Designing a nanobody against an RsbRD N-terminal domain protein

The target is an Archangiaceae protein annotated as containing the N-terminal domain of the RsbT co-antagonist RsbRD, and the sequence used here may be just one domain of it. The site is mostly helical, with a greasy patch of tryptophan, tyrosine, methionine and leucine among polar and charged residues. All structures and binding effects described here come from computation, and none was measured in a lab.

Target sequence: MGMLGHTDIQTTMGLSQLIERHRQEVIVRWKEMVRTLSDARHLSEESLENHVPDLLDWLVVRLRDRDAADVYGSQMLSRVHAFQRVGDDFDLVEVLAELAVLRDVLLGVWAEQPGEASPAEVIQLNRDLDDVVAVCTTEFARQILAKYGAPREATQAMGP

Starting nanobody: EVQLVESGGGLVQPGGSLRLSCAASGRTDGIRIVGWFRQAPGKGRELVASILVSTGDTYYPDSVEGRFTISRDNAKRMVYLQMNSLRAEDTAVYYCAALVVLEDGIPRLYWGQGTQVTVSS

Folding the sequences together gives this model.
């Protein structure tokens, strides 16, 4: 099937297929590193993973078929992830750190497989990750105000 | 493989309320997230609510927080959007969307056809 490595590939493995082959390793390495964050330390495995496995799978599809994995799906996953991290009491630095860890793990997997996946594909992945970071951080900032601010009706009275 | 049908749109005065429904059919066992998007004339689609099927966790942007509520009835395979304190800027076509992962592991986003909400004085 699509994510199962269709045989349209040449003599080198594409980045989407490389990530799919190493999916379990990526998620495990990401969790191990994120667990070192102060507010991630005691989360259950399910809460720690949150939406990252689905986000990872979405990014893989985007590398292969940008129409099948459009920007609205990326926005949905990114915003829901950010909202959950407010509920997990993460601060902004921790949200940035966990996304940087995901980037580092993905780049590490690529670097450990010499000759696989082109640098152009890696540049595309990094651009998609930058978009995820932008949506996550913007939404996180908005949600911090909503969680710790006044009730909605009262906020209309708080002007500049 | 998943079909979504919205209903409940219509004309309402500012300050009024409206409840949208989204009926899901087909391979609904793979639905991970259901969300509501809206699209005002000449603008892109904006996510206004979502609910994670596994945990029931909900999400809302600032523009609708405290006014909109998403909920789900698993037995009826329905998702609802309760819209209160409606404003003129809420006028849009509202779309139900579902992020689905089936046995092939490929995530896909499915869309309904949309339902018009018009807030007019």
């Amino acid at each position: 099937m699509g994510m199962l490595g269709h045989t349209d590939i040449q003599t080198t493995m594409g980045l989407s297929q490389l990530i799919e082959r190493h999916r379990q390793e990526v998620i495990v390495r990401w969790k191990e590193m994120v667990r070192t964050l102060s507010d991630a330390r005691h989360l259950s495995e399910e809460s720690l993973e949150n939406h990252v496995p689905d986000l990872l799978d979405w990014l893989v599809v985007r590398l292969r078929d940008r129409d099948a994995a459009d920007v609205y799906g990326s926005q949905m996953l990114s915003r829901v992830h950010a909202f959950q991290r407010v509920g997990d009491d993460f601060d902004l630095v921790e949200v940035l750190a966990e996304l940087a860890v995901l980037r580092d793990v993905l780049l590490g997997v690529w670097a450990e497989q010499p000759g696989e996946a082109s640098p152009a594909e890696v540049i595309q992945l990094n651009r998609d990750l930058d978009d995820v970071v932008a949506v996550c951080t913007t939404e996180f900032a908005r949600q911090i105000l909503a969680k710790y601010g006044a009730p909605r009706e009262a906020t209309q009275a708080m002007g500049p | 493989e998943v079909q979504l049908v919205e209903s409940g749109g219509g004309l309402v005065q500012p300050g009024g309320s409206l409840r949208l429904s989204c009926a899901a059919s087909g391979r609904t066992d793979g639905i991970r997230i259901v969300g509501w998007f809206r699209q005002a004339p000449g603008k892109g689609r904006e996510l206004v609510a979502s609910i994670l099927v596994s945990t029931g966790d909900t999400y809302y942007p600032d523009s609708v927080e405290g006014r909109f509520t998403i909920s789900r009835d698993n037995a009826k395979r329905m998702v609802y959007l309760q819209m209160n304190s409606l404003r003129a800027e809420d006028t849009a076509v509202y779309y139900c969307a579902a992020l689905v992962v089936l046995e092939d592991g490929i995530p896909r986003l499915y869309w309904g056809q949309g339902t018009q909400v018009t807030v007019s004085s």

Residues are numbered sequentially along each chain, not by an antibody scheme. At the start, the binder's CDR3 covers target Trp58, its framework meets Tyr72 and Met76, and its CDR2 reaches Phe83 and Glu139. Each trial mutates the template, meaning the best design so far, and is compared with it.

What happens when R32Y, I33A, L52M and L99Y are made together? Prediction: the combination is very damaging. In the template, binder Arg32 forms a salt bridge with target Asp54, while Ile33, Leu52 and Leu99 rest on the target's Met76, His51 and Trp58/Leu77, respectively. The mutant has no reliable modelled pose, and no single mutation can be blamed.

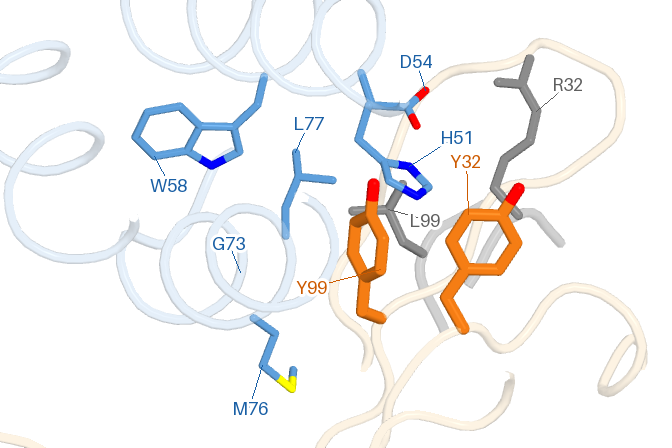
L99Y and R32Y near target Asp54, Trp58 and Leu77, with old side chains gray, new ones orange and target residues blue. In every panel, a dashed line is a polar contact in that particular model; the discussion ignores those that don't recur across predictions.

What does I106R do in CDR3? Prediction: it is highly advantageous. Isoleucine only grazes target Val61, whereas arginine lies against Val61 and Arg64 and forms a salt bridge with Glu20. The added reach and charge pairing seem to outweigh the nearby positive charge of Arg64. This design becomes the template.

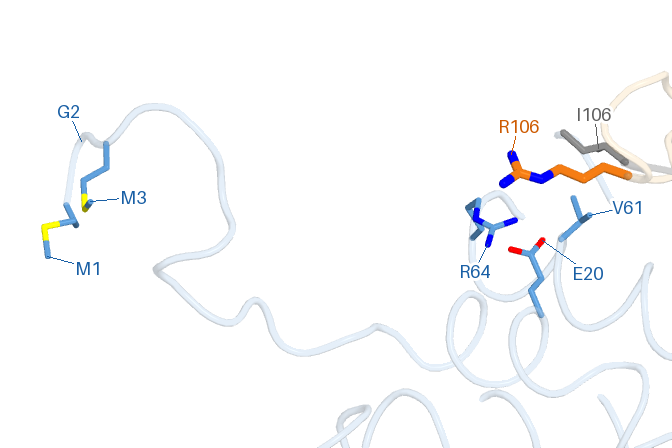
I106R with target Glu20, Val61 and Arg64.

How does G105S fare next door? Prediction: it is very harmful. Binder Gly105 brushes target Asp57, and serine makes no lasting contact. So small a change in contacts does not explain the result, though this version of the loop may depend on glycine's flexibility.

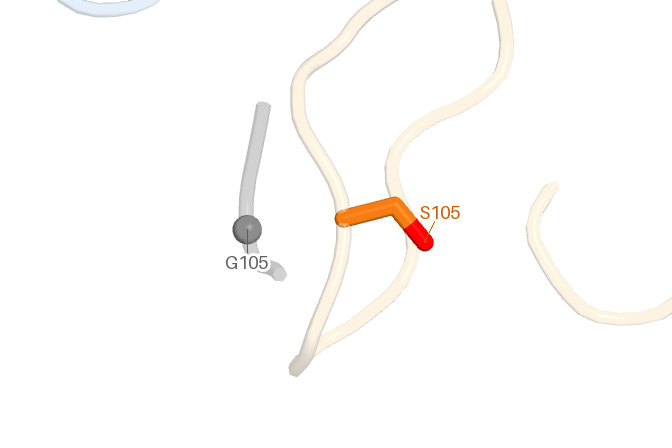
G105S, with the old binder laid onto the new pose and no target residue close enough to draw.

What about R108W? Prediction: the mutation is damaging. Tryptophan settles against target Ala68, which arginine only skims along with Trp58. However, binder Arg106 loses target Glu20 and Arg64, and binder Leu52 leaves His51. The bulky ring may gain its local contact by shifting the binder.

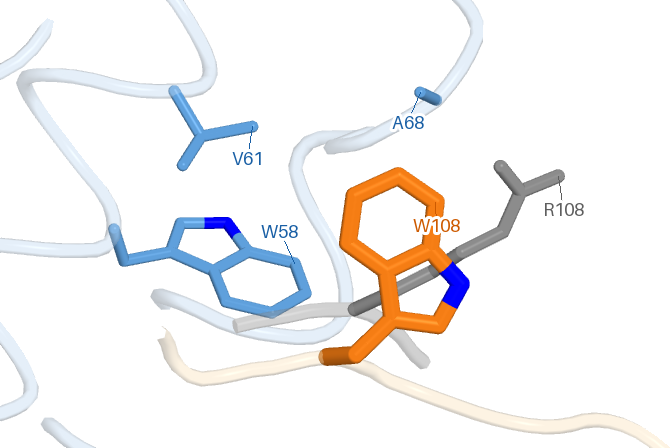
R108W with target Trp58, Val61 and Ala68.

What comes of combining L52K, V53I, G105S and R106G? Prediction: the set is helpful. Binder Lys52 keeps leucine's contact with target His51, while Ile53 and Ser105 have no stable partners. Gly106 gives up the Glu20 salt bridge and only grazes Val61, and binder Leu99 gains target Met76.

No one mutation can take the credit, but G105S evidently depends on context. Perhaps glycine at 106 restores flexibility lost at 105. All four mutations enter the template.

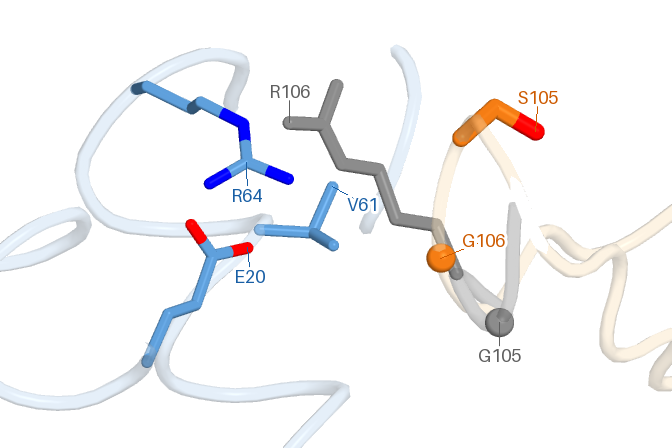
R106G and G105S with target Glu20, Val61 and Arg64.

Does P107L change anything? Prediction: it is tolerated, with no real gain. Binder Pro107 sits on target Asp57, Trp58 and Val61. Leucine keeps the first two and trades Val61 for Asp54, apparently an even exchange. The template keeps proline.

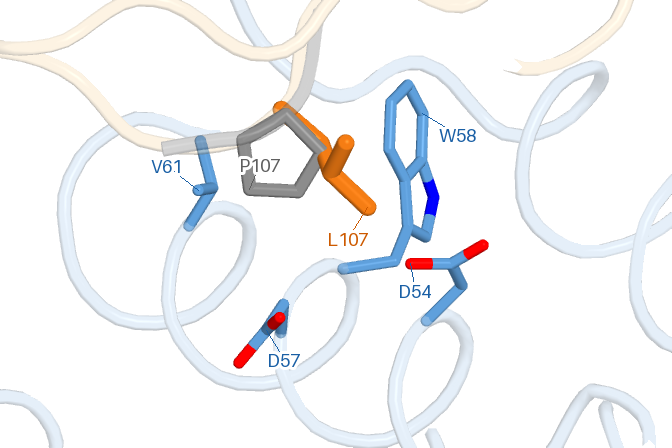
P107L with target Asp54, Asp57, Trp58 and Val61.

What is the effect of S50W in CDR2? Prediction: it does severe damage. Serine lightly touches target Met76 and Val80, and tryptophan presses on both, plus Phe83. Binder Ile33 gains Val80 and Lys52 hydrogen-bonds to His51, but binder Leu47 loses Met76, and Tyr59 loses Val80 and Phe83. The large ring seems to displace neighbours that already serve this surface well.

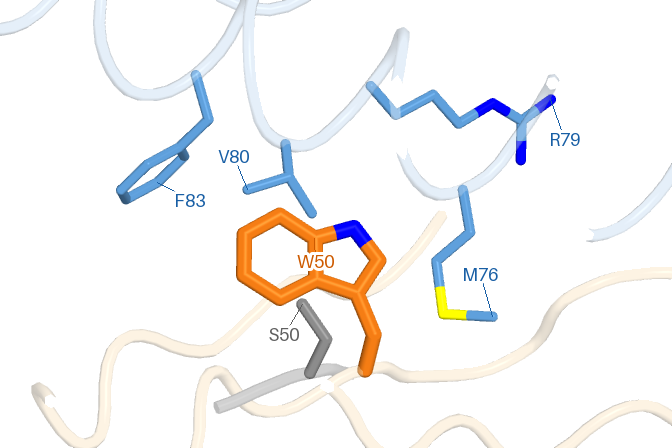
S50W with target Met76, Arg79, Val80 and Phe83.

What does reversing a charge with R108E do? Prediction: the reversal is harmful. Glutamate keeps a faint contact with target Trp58 but none with Ala68, and binder Leu99 loses Met76. A negative charge may suit this acidic region poorly, although tryptophan's result suggests that charge is not the only factor.

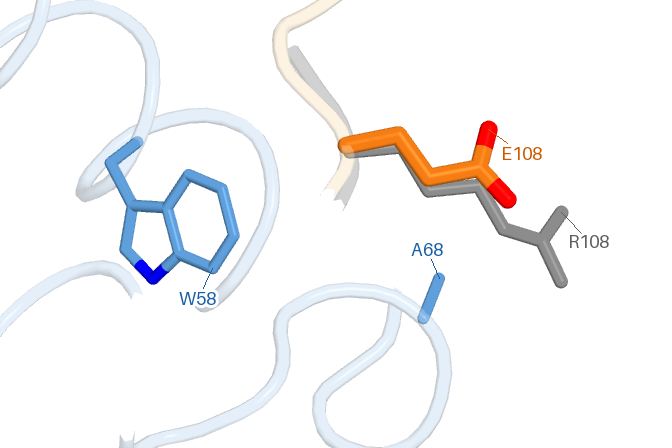
R108E with target Trp58 and Ala68.

How does the interface respond to L109F? Prediction: this swap is damaging. Binder Leu109 lies against target Trp58 and Tyr72, while phenylalanine keeps Trp58 and exchanges Tyr72 for Gly73 and Met76. Binder Ile33 and Ser50 gain contacts, and Leu99 moves from Met76 toward Asp54. Binder Arg32 loses its salt bridge, and binder Tyr60 loses its backbone hydrogen bond to target Gln143. The ring appears to reseat the binder.

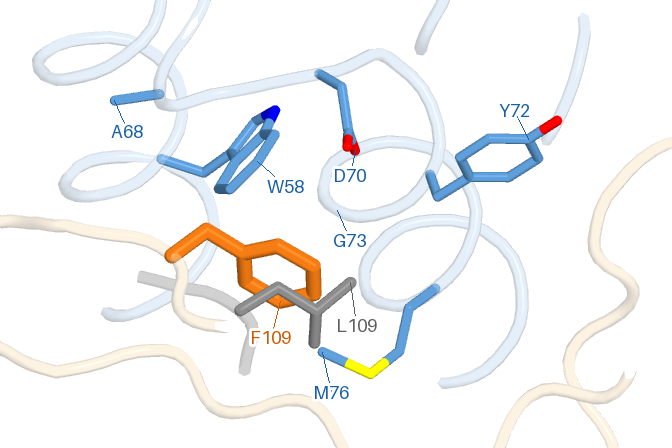
L109F with target Trp58, Tyr72, Gly73 and Met76.

And L109H at the same position? Prediction: histidine is strongly harmful. It stays on target Trp58 and hydrogen-bonds to Asp70, but lets go of Tyr72. Again, binder Tyr60 loses Gln143, and Leu99 trades Met76 for Asp54. Leucine's greasy, branched shape probably fits the two target aromatics better than either ring does.

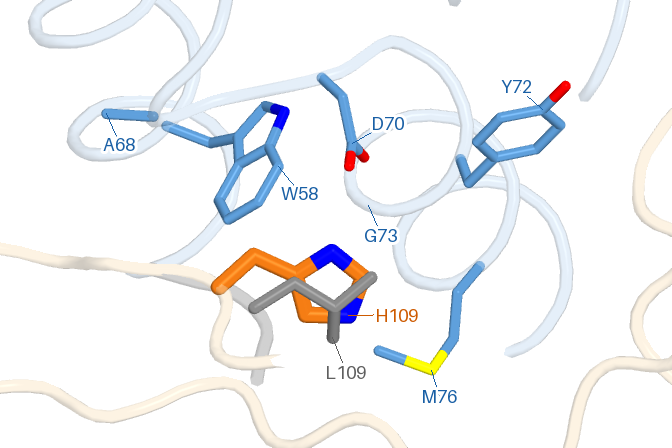
L109H with target Trp58, Asp70 and Tyr72.

What follows from D57S in the binder's CDR2? Prediction: it is harmless, leaving things about level. Aspartate and serine both make only glancing contact with target Gln84, so this peripheral position probably contributes little. The template is unchanged.

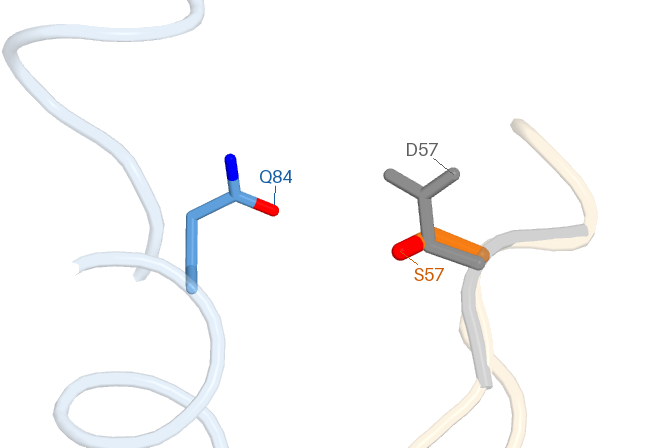
D57S with target Gln84.

What does L99P do at the base of CDR3? Prediction: the harm is large. Proline keeps target Trp58 and Met76 but no longer reaches Leu77. Binder Ile33 slips from Met76 to Val80 and Tyr60 loses Gln143, while binder Arg45 and Val101 gain target Tyr72 and Asp57, respectively. A shorter side chain and a constrained backbone could both contribute.

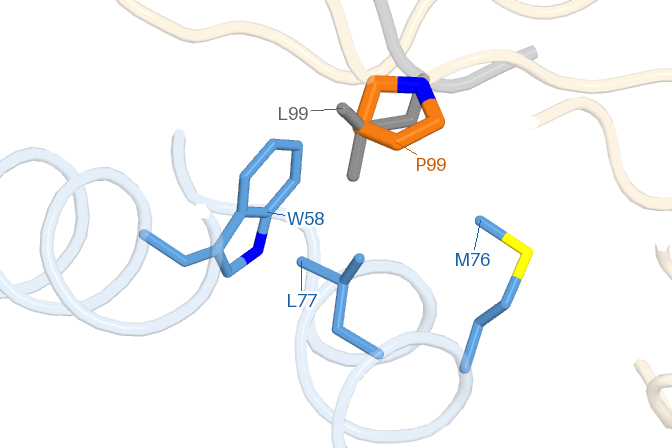
L99P with target Trp58, Met76 and Leu77.

How does I33Y play out in CDR1? Prediction: tyrosine is advantageous. It keeps isoleucine's contacts with target His51 and Met76, extends to Asp54 and Leu77, and hydrogen-bonds to His51 and Asp54. Binder Lys52 replaces Arg32 in the salt bridge with Asp54, and binder Ser50 gains Met76 as Phe37 loses it. A ring with a hydroxyl tip plausibly suits this border between greasy and polar surface. I33Y joins the template.

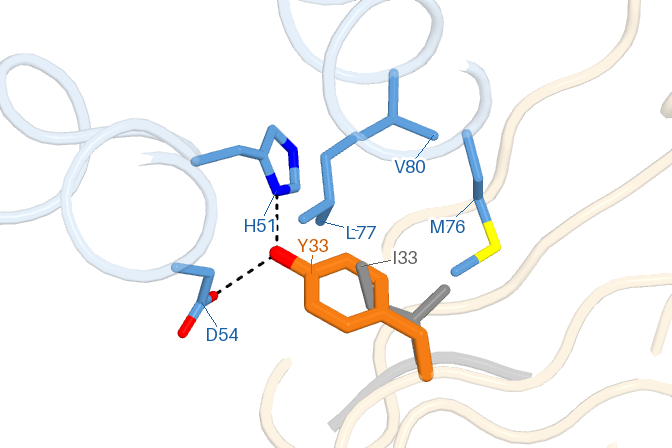
I33Y with target His51, Asp54, Met76 and Leu77.

What is the result of Y59T? Prediction: it is severely damaging. Binder Tyr59 spans target Arg79, Val80, Phe83 and Glu139, hydrogen-bonding to the last. Threonine reaches only Phe83. Binder Tyr33 and Tyr60 lose their hydrogen bonds to His51 and Gln143, and the Asp54 salt bridge reverts to Arg32. The large ring seems to steady the wider interface.

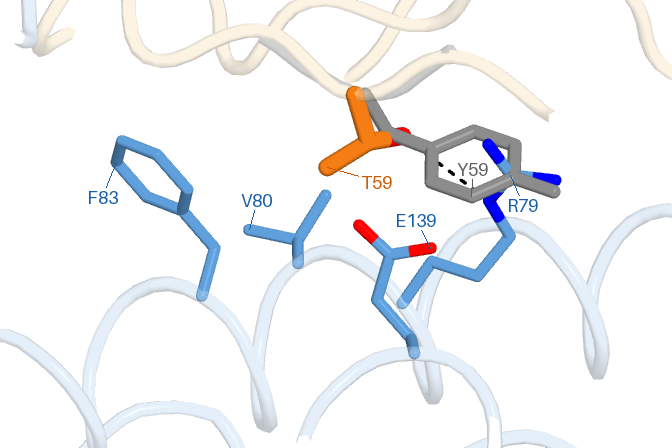
Y59T with target Arg79, Val80, Phe83 and Glu139, the old binder laid onto the new pose.

Where does S50R lead? Prediction: it proves very harmful. Binder Ser50 rests on target Met76, but the arginine mutant adopts a different pose. There, arginine hydrogen-bonds to the backbone of target Thr36 and Leu37, leans on Leu37 and pairs with Asp39, close to the like-charged Arg41. As with tryptophan, the original site seems to lack room for a large side chain.

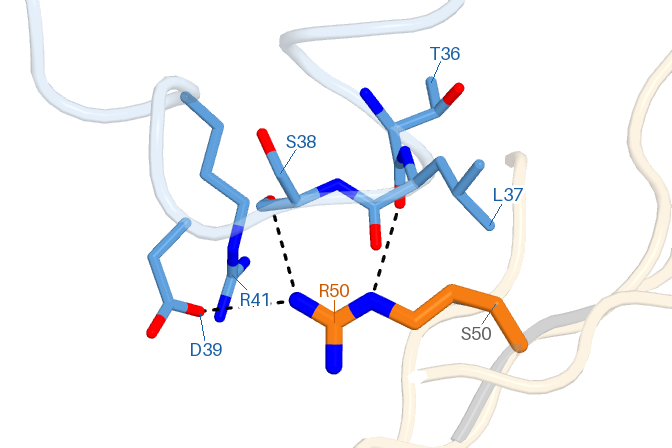
S50R with target Thr36, Leu37, Asp39 and Arg41, the old binder laid onto the new pose.

What do Y59R, L99F, G106P and R108N do as a group? Prediction: together they are highly damaging. Binder Arg59 retains only target Phe83, and Phe99 swaps Met76 for Asp54. Pro106 grazes Val61 as glycine does, and Asn108 loosens the contact with Ala68. Binder Arg32 and Phe37 regain contacts, but Tyr33 and Ser50 leave Met76, and Tyr33 loses its His51 hydrogen bond. The losses at 59 echo Y59T, though the cause is not isolated.

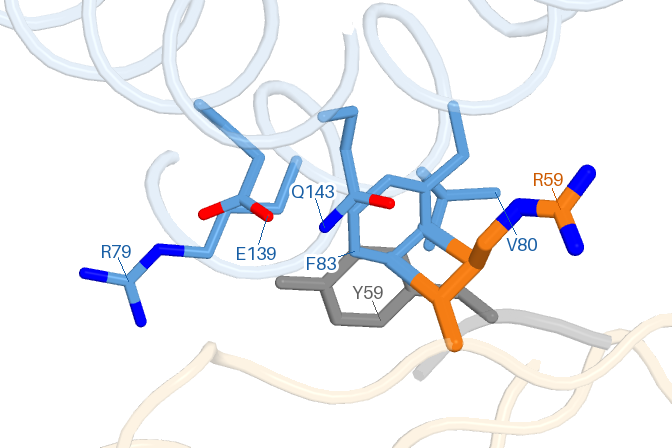
Y59R with target Arg79, Val80, Phe83 and Glu139.

What about P107V? Prediction: valine is tolerated and makes little difference. It covers target Asp57, Trp58 and Val61 just as proline does. Taken with P107L, this suggests that modest nonpolar bulk matters more here than proline's rigidity. Proline stays.

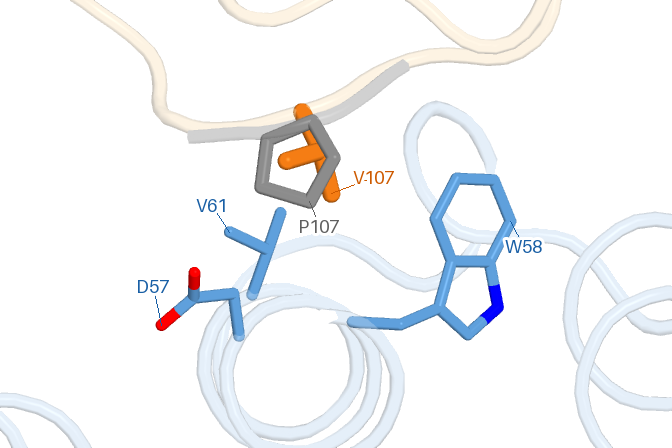
P107V with target Asp57, Trp58 and Val61.

How do T58M, Y59W, R108K and L109S fare together? Prediction: the combination is harmful. Binder Met58 skims target Phe83 as threonine does, Trp59 preserves tyrosine's contacts and hydrogen bond, and Lys108 stays on Ala68. Ser109 keeps a backbone hydrogen bond with Ala68 and adds a hydrogen bond to Asp70, but abandons Trp58 and Tyr72. Binder Tyr60 also loses Gln143. That resembles the other changes at 109, making L109S a suspect without proving it responsible.

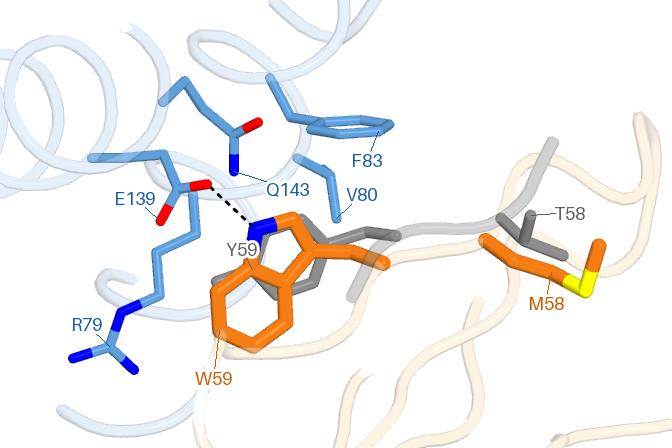
Y59W and T58M with target Arg79, Val80, Phe83 and Glu139.

The best design overall is the template produced by I33Y. It carries I33Y, L52K, V53I, G105S and I106G relative to the start, is predicted to be a large improvement, and has a confidently modelled interface.

Final nanobody: EVQLVESGGGLVQPGGSLRLSCAASGRTDGIRYVGWFRQAPGKGRELVASIKISTGDTYYPDSVEGRFTISRDNAKRMVYLQMNSLRAEDTAVYYCAALVVLEDSGPRLYWGQGTQVTVSS

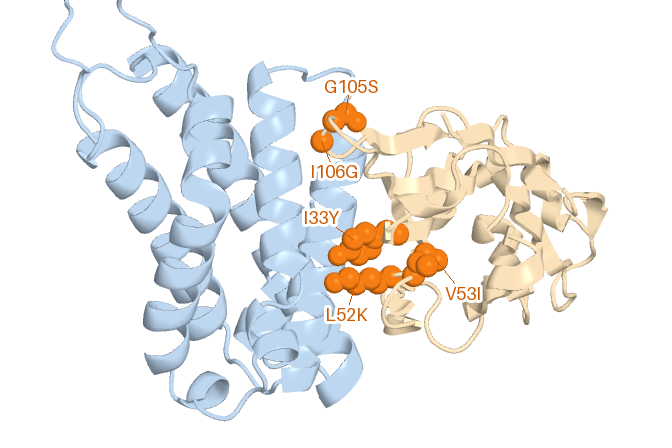
The final complex, with the target pale blue, the binder pale orange and side chains that differ from the start as orange spheres.

The predictions favor a binder that covers the target's Trp58, Tyr72, Met76 and Leu77 with well-fitted nonpolar side chains. That means leucine at binder positions 99 and 109 and proline, valine or leucine at 107, supported by framework Phe37, Arg45, Leu47 and Trp111. At the polar edge, they favor tyrosine at 33 for target His51 and Asp54, with binder Lys52 supplying a salt bridge. Toward target Phe83 and Glu139, they favor a large, hydrogen-bonding aromatic such as tyrosine at 59, with the backbone bond between binder Tyr60 and target Gln143 intact.

They also favor keeping binder position 50 small, retaining arginine at 108, and treating 105 and 106 as a pair, since each design that becomes a template has glycine at one of them. The changes to avoid are bulk at 50, a short side chain at 59, proline at 99, tryptophan or glutamate at 108, and rings at 109. On this surface, a new contact is seldom predicted to pay off when it dislodges established ones.